# Fitting a nanobody to a bacterial nucleotidyltransferase domain

An isoleucine on a surface loop, met by both CDR1 and CDR3 of the starting nanobody, marked the modelled site on the target, a bacterial nucleotidyltransferase domain-containing protein. Every structure and every verdict on binding here was computed, and none was measured.

Target sequence: MAATLTRDVEEVRRIVLDALRGQAARVFLFGSYARGEARPTSDIDVAILPVAPLTRGTLSLLRERLEESSVASEVDLVDLSDADEALRARVFQEGIEWSASGSV

Starting nanobody (VHH): QVQLVESGGGLVRPGGSLRLSCAASGSIESFDAMGWYRQAPGKQRELVARIDSRGITTYADSVKGRFTISRDNAKNAVYLQMNSLKPEDTAVYYCNAISTNYEYSVYWGQGTQVTVSS

Backbone model:
């Protein structure tokens, strides 16, 4: 049996990857969506792991774009460079990594 | 349409082994995560084992050291090797898969019965 819960996750993925285009970062979906346990009211949890320093203001602008978007779900954006060890370990273990370049 | 097809369940004596198989059919790319859940009568469905596209595995505490999850990318399949089976492992086992590449989707198999009894 298959279930598609929302298009919001796909839209969030596109907004996040577009905002990080050209920057060295890894992106993960985590939380209930990554565990397959999401409900219609669940937050969409996204983690960013900068591999190199992001351009100043990148995350603030990304948060603003997500808030102004058509995405109905609340999006929680976490910078893993600022996260404690427990959160980083959880994201690495349960997270689903999104690729900016699905072609290469 | 993606369909998950489970096989390999059955009746086994305590201490025995079974290997569950789950193969995906359809035109979807490989999944970001695949795994097994189980549900015994009167209990809630629980995660047994999960493997993601990086090869990272997660196991329920009750099965660690006895069960091994693996995947075969060429066959788009996931397997659960269950050793040292106990009566407490008796349940319906469900295959699960998650894809986020184009549209968030959660897929469940129909389930296969595993019964561990003398």
């Amino acid at each position: 049996m298959a279930a598609t819960l929302t298009r919001d996750v796909e839209e969030v993925r596109r907004i996040v990857l577009d905002a990080l285009r050209g920057q060295a970062a890894r992106v993960f979906l985590f939380g209930s969506y990554a565990r397959g346990e999401a409900r219609p009211t669940s937050d969409i949890d996204v983690a960013i792991l900068p591999v190199a320093p992001l351009t100043r203001g990148t995350l603030s602008l990304l948060r603003e774009r997500l808030e102004e978007s058509s995405v109905a779900s609340e999006v929680d954006l976490v910078d893993l460079s600022d996260a404690d060890e427990a959160l980083r370990a959880r994201v690495f273990q349960e997270g689903i990594e999104w690729s900016a370049s699905g072609s290469v | 349409q993606v369909q998950l097809v489970e096989s390999g369940g059955g009746l086994v004596r305590p201490g025995g082994s079974l290997r569950l198989s789950c193969a995906a059919s359809g035109s979807i790319e490989s999944f970001d995560a695949m795994g097994w859940y189980r549900q015994a009568p009167g209990k809630q469905r629980e995660l047994v084992a999960r493997i993601d596209s990086r090869g990272i595995t997660t196991y329920a505490d009750s099965v660690k050291g006895r069960f091994t999850i693996s995947r075969d990318n060429a066959k788009n399949a996931v397997y659960l090797q269950m050793n040292s089976l106990k009566p407490e492992d008796t349940a319906v086992y469900y295959c699960n898969a998650i894809s986020t590449n184009y549209e968030y989707s959660v897929y469940w198999g129909q389930g296969t019965q595993v019964t561990v009894s003398s």

With each chain numbered sequentially, not by an antibody scheme, that isoleucine was target I96, and binder D32 and I98 rested against it. CDR2 lay along target F92, Q93 and E94, while CDR3 reached target V9, Y33, G36 and W98. Each mutant was built on the best design so far and compared with it.

## The CDR3 tyrosines and CDR1

The first mutant combined Y104->T with Y107->I and was predicted to bind far worse. Binder Y104 had lain against target V9 and Y33 and hydrogen-bonded to the Y33 backbone, whereas binder Y107 had no consistent partner on the target. The mutant could not be placed reliably, and the loss could not be assigned to either substitution.

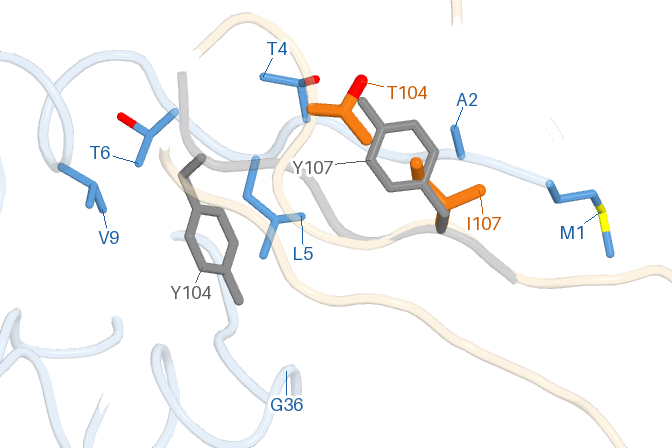
Y104->T and Y107->I are overlaid on the earlier pose near target T4, V9 and G36, with old side chains gray, new ones orange and target residues blue. The close-ups each come from a single predicted structure, whose polar contacts are dashed; the discussion ignores those that don't recur across predictions.

Y104->F, made alone, also ranked far worse. Phenylalanine keeps the ring that had met target V9 and Y33 and lacks only the hydroxyl, yet no convincing complex emerged. This suggested that the hydroxyl mattered, probably through the hydrogen bond to the target's Y33 backbone.

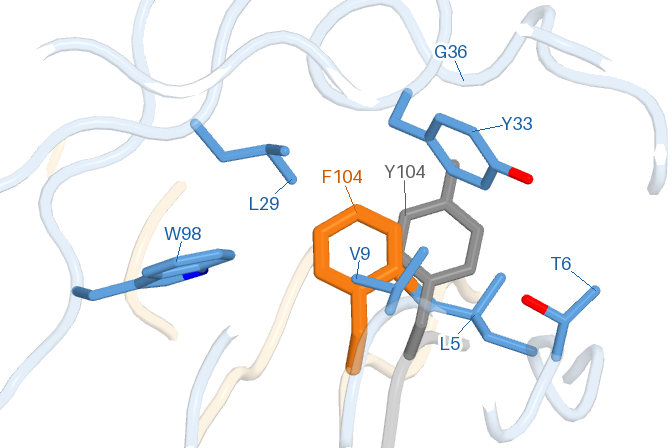
Y104->F is shown with target V9, L29, Y33 and W98.

In CDR1, D32->Y brought a large predicted loss. The short aspartate had sat against target I96, and with tyrosine the nanobody's position became uncertain. A bulky ring may not have fitted so close to the target loop.

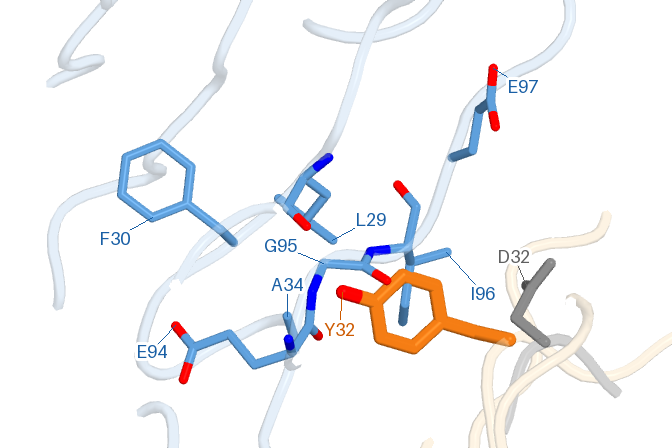
D32->Y is overlaid on the earlier pose beside target G95, I96 and E97.

Back in CDR3, Y107->L scored far below the starting design. Binder Y107 had made no lasting contact with the target, so the contacts did not explain why the mutant lacked a dependable pose. One possibility was that the tyrosine supported the shape of its own loop.

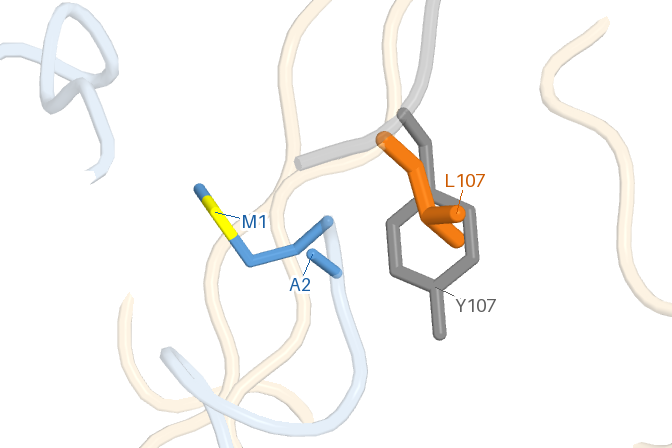
Y107->L is shown with target M1 and A2.

## CDR3 and the target's N-terminal segment

N101->F and S105->T together were predicted to be beneficial, and both were carried forward. Binder N101 had grazed target R13, but the phenylalanine found no regular partner. Binder S105 had brushed target T4, and threonine extended that light contact to target A2 and A3.

Farther away, binder framework residue Y37 gained packing and a hydrogen bond with target E37, the backbone of binder T57 bonded to target Q93, and binder R54 no longer sat near the like charge of target R26. The gain may have come from this resettling of the interface, though neither substitution could be credited separately.

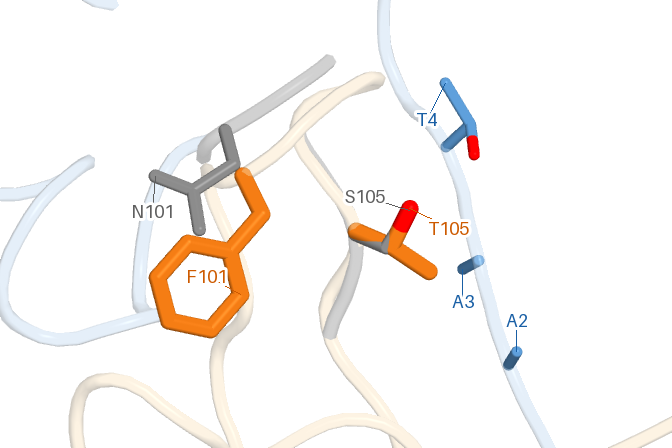
N101->F and S105->T are shown with target A2, A3 and T4.

## CDR2 along target F92 to G95

T58->L ranked worse than this new best design. The threonine had hydrogen-bonded to target Q93, while leucine, which has no hydroxyl, leaned on target E94 instead. Packing was also lost between binder T100 and target I96, and between binder Y104 and target L29. A nonpolar contact seemed a poor exchange on this polar stretch.

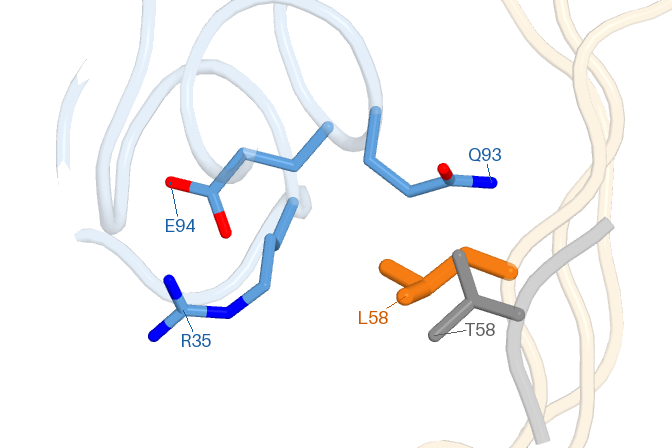
T58->L is shown with target R35, Q93 and E94.

With R54->I, the nanobody was predicted to bind far worse. In the best design so far, binder R54 donated a hydrogen bond to the backbone of target F92. An isoleucine side chain cannot do that, and in this sequence background the mutant found no reliable placement.

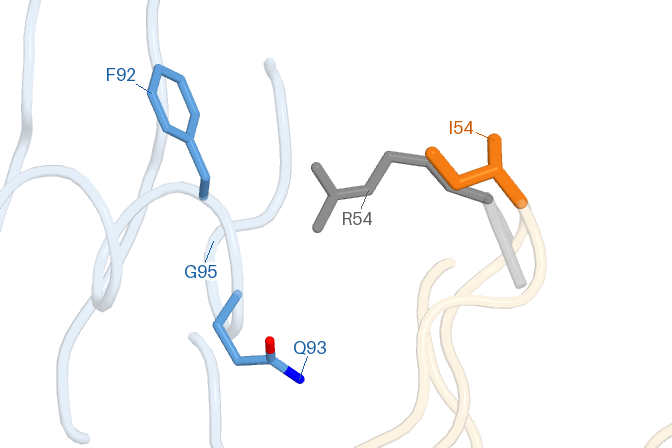
R54->I is overlaid on the earlier pose near target F92, Q93 and G95.

R54->K likewise produced a large predicted loss. Lysine kept the positive charge but lacked the arginine's guanidinium group, which had reached the target's F92 backbone, and the pose was again uncertain. Charge alone was apparently not what the arginine supplied.

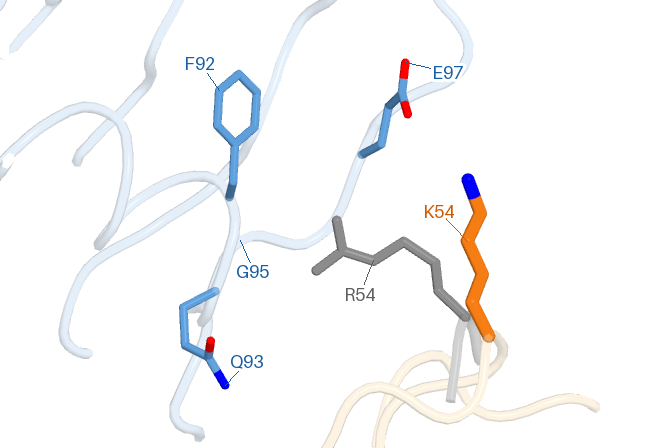
R54->K is overlaid on the earlier pose near target F92, G95 and E97.

The mutant pairing R50->W in CDR2 with N96->H in CDR3 scored far below the best design so far. Binder R50 had bridged the backbones of target A34 and E94 through hydrogen bonds and rested against E94, while binder N96 had only skimmed target R35. No trustworthy complex was obtained. Losing the bridge was a plausible cause, but the histidine could also have contributed.

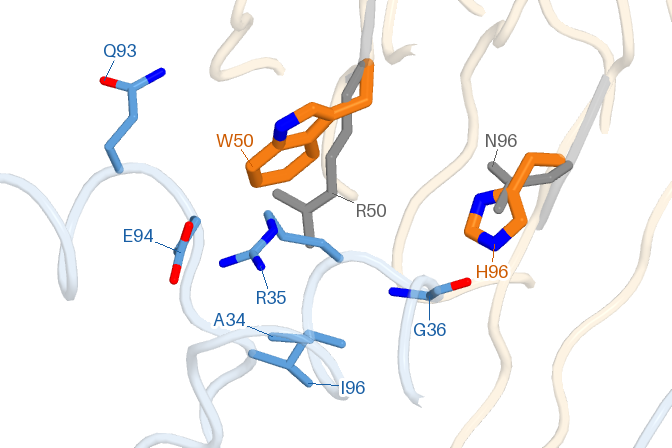
R50->W and N96->H are overlaid on the earlier pose near target A34, R35 and E94.

D52->N gave a predicted gain and joined the best design so far. Both aspartate and asparagine made only glancing contact with target Q93 and G95, so the contacts offered no explanation. Asparagine is similar in size but neutral, and removing a negative charge may have suited a region that includes target E94 and E97.

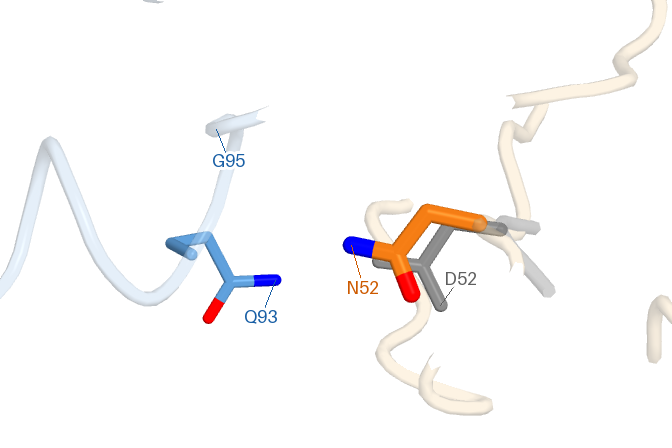
D52->N is shown with target Q93 and G95.

## Around target I96, E97 and W98

T100->A in CDR3 was predicted to be deleterious. The threonine had pressed against target I96 and hydrogen-bonded to target W98, whereas alanine scarcely reached either. A salt bridge between binder E103 and target R7 also disappeared. Threonine's pairing of a methyl with a hydroxyl appeared to suit a spot offering both packing and a polar partner.

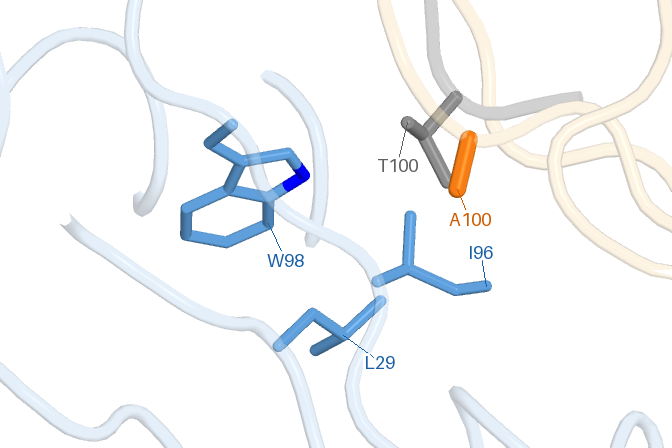
T100->A is shown with target L29, I96 and W98.

At the same position, T100->D ranked far worse than the best design so far. No secure pose remained to show whether the contacts with target I96 and W98 survived. Aspartate can accept hydrogen bonds, but burying its charge beside these hydrophobic side chains was probably costlier than the gap left by alanine.

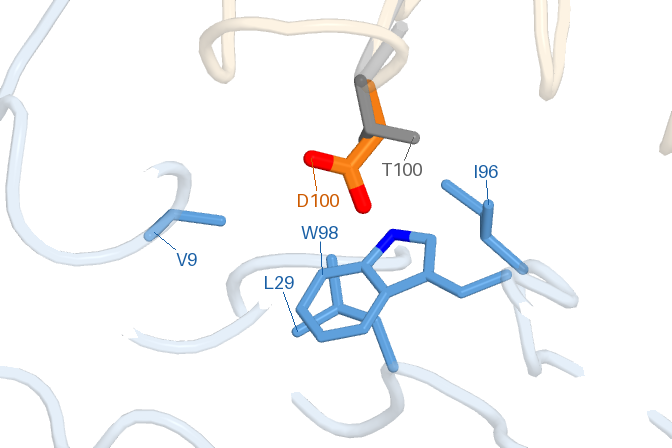
T100->D is overlaid on the earlier pose among target V9, L29, I96 and W98.

A mutant carrying D32->N and T57->I was predicted to bind worse. Binder residue 32 still lay against target I96, and binder residue 57 kept its hydrogen bond to target Q93, made through its backbone. The unchanged contacts revealed neither the cause nor which substitution was responsible.

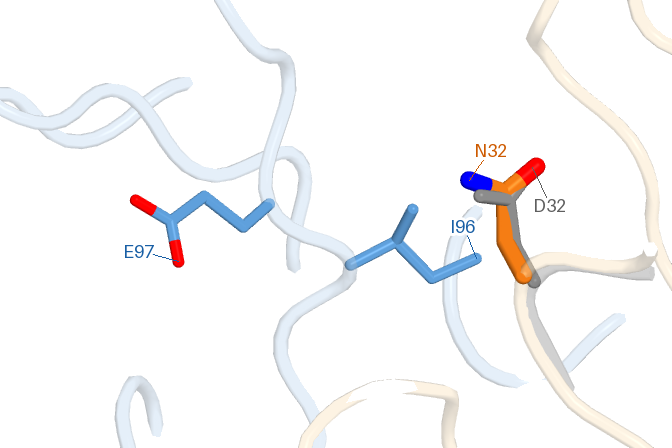
D32->N is shown with target I96 and E97.

R54->I, now made on the design containing D52->N, ranked better and was kept. The arginine's hydrogen bonds to the backbones of target F92 and G95 gave way to isoleucine packing against target E97. Meanwhile, binder N52 gained hydrogen bonds to the backbones of target F92 and Q93, and binder S53 settled against target I96.

The same substitution had been a large predicted loss when binder position 52 was aspartate, the only difference between the two backgrounds. Asparagine can donate hydrogen bonds to backbone carbonyls, which charged aspartate cannot, so it probably took over the arginine's role. A rejected substitution can therefore be worth revisiting once a neighbour has changed.

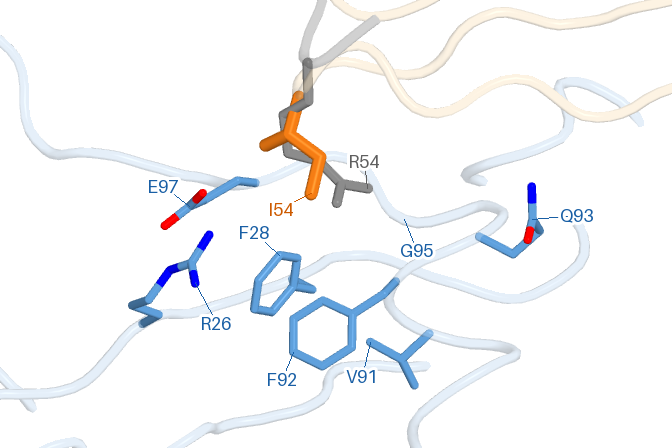
R54->I is shown with target F92, Q93, G95 and E97.

## Contacts at target R35, E37 and Q93

R50->N was predicted to be strongly deleterious. By this stage binder R50 formed a salt bridge with target E37, and it lay along target R35 and hydrogen-bonded to its backbone despite their like charges. With asparagine, the complex could not be modelled with confidence. The short, neutral side chain presumably lacked the reach and charge for these interactions.

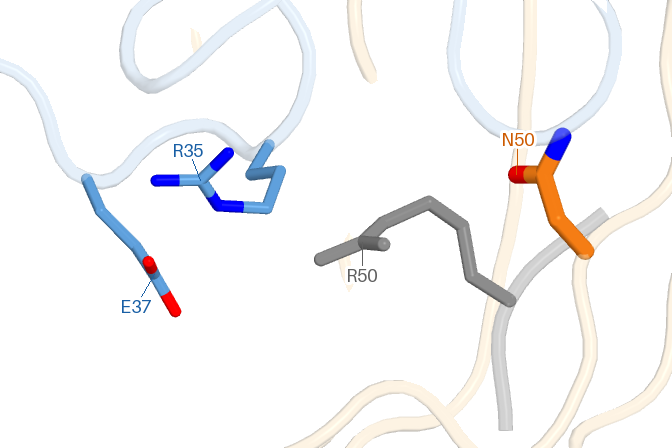
R50->N is shown with target R35 and E37.

Combining T58->L with F101->G resulted in a large predicted loss. Leucine traded the threonine's hydrogen bond to target Q93 for simple packing, while glycine, like the phenylalanine in this background, only grazed target R13. Binder A33 lost its contact with target I96. Binder R50 drew away from the side chain of target R35 and regained bonds to the backbones of target A34 and E94. The drop exceeded that of T58->L alone, but the background had also changed, so glycine could not be firmly blamed.

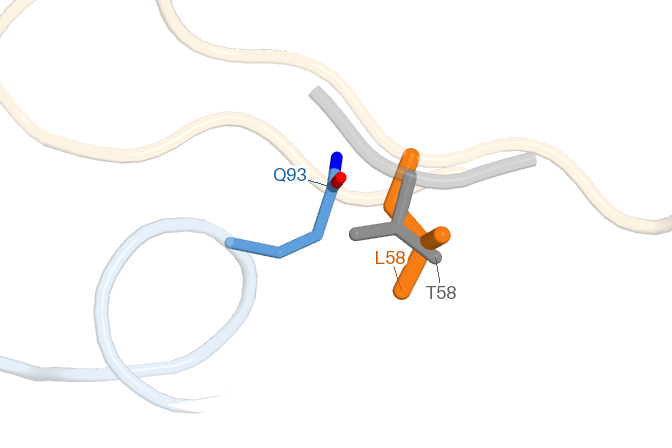
T58->L is shown with target Q93.

## The whole interface

The best design overall carried D52->N, R54->I, N101->F and S105->T. It ranked far better than the start, and its interface was predicted with confidence.

Final sequence: QVQLVESGGGLVRPGGSLRLSCAASGSIESFDAMGWYRQAPGKQRELVARINSIGITTYADSVKGRFTISRDNAKNAVYLQMNSLKPEDTAVYYCNAISTFYEYTVYWGQGTQVTVSS

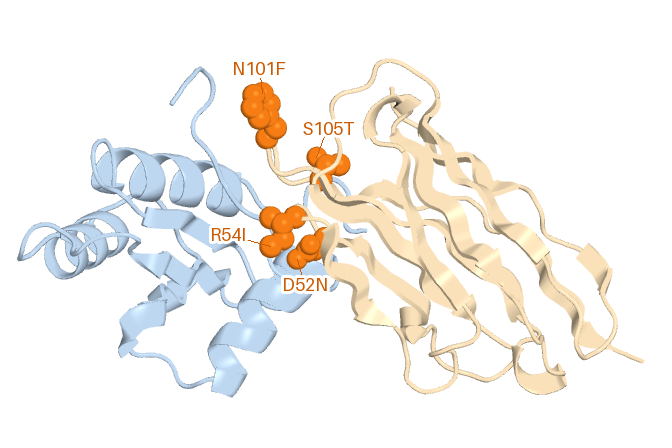
The final complex is shown with the target pale blue, the binder pale orange and the side chains that differ from the start as orange spheres.

The predictions favored a binder that surrounded target I96, using D32, A33, S53, I98 and T100, and secured itself with hydrogen bonds, often to the target's backbone. In CDR3 they preferred a tyrosine with its hydroxyl at 104, facing target V9 and Y33, and a small, neutral threonine at 100, facing target I96 and W98. Binder F101 and T105 were favored as a pair, and Y107 was worth keeping despite its lack of a regular contact.

In CDR2, the predictions favored a long, positive arginine at 50 for target R35 and E37, a neutral hydrogen-bond donor at 52 for the target backbone around F92, and threonine at 58 for target Q93. Isoleucine at binder position 54 was favored only alongside N52. The binder changes to avoid, by these predictions, were a bulky ring at 32, a short side chain at 50, lysine at 54 beside D52, leucine at 58 or 107, alanine or aspartate at 100, and loss of the hydroxyl at 104.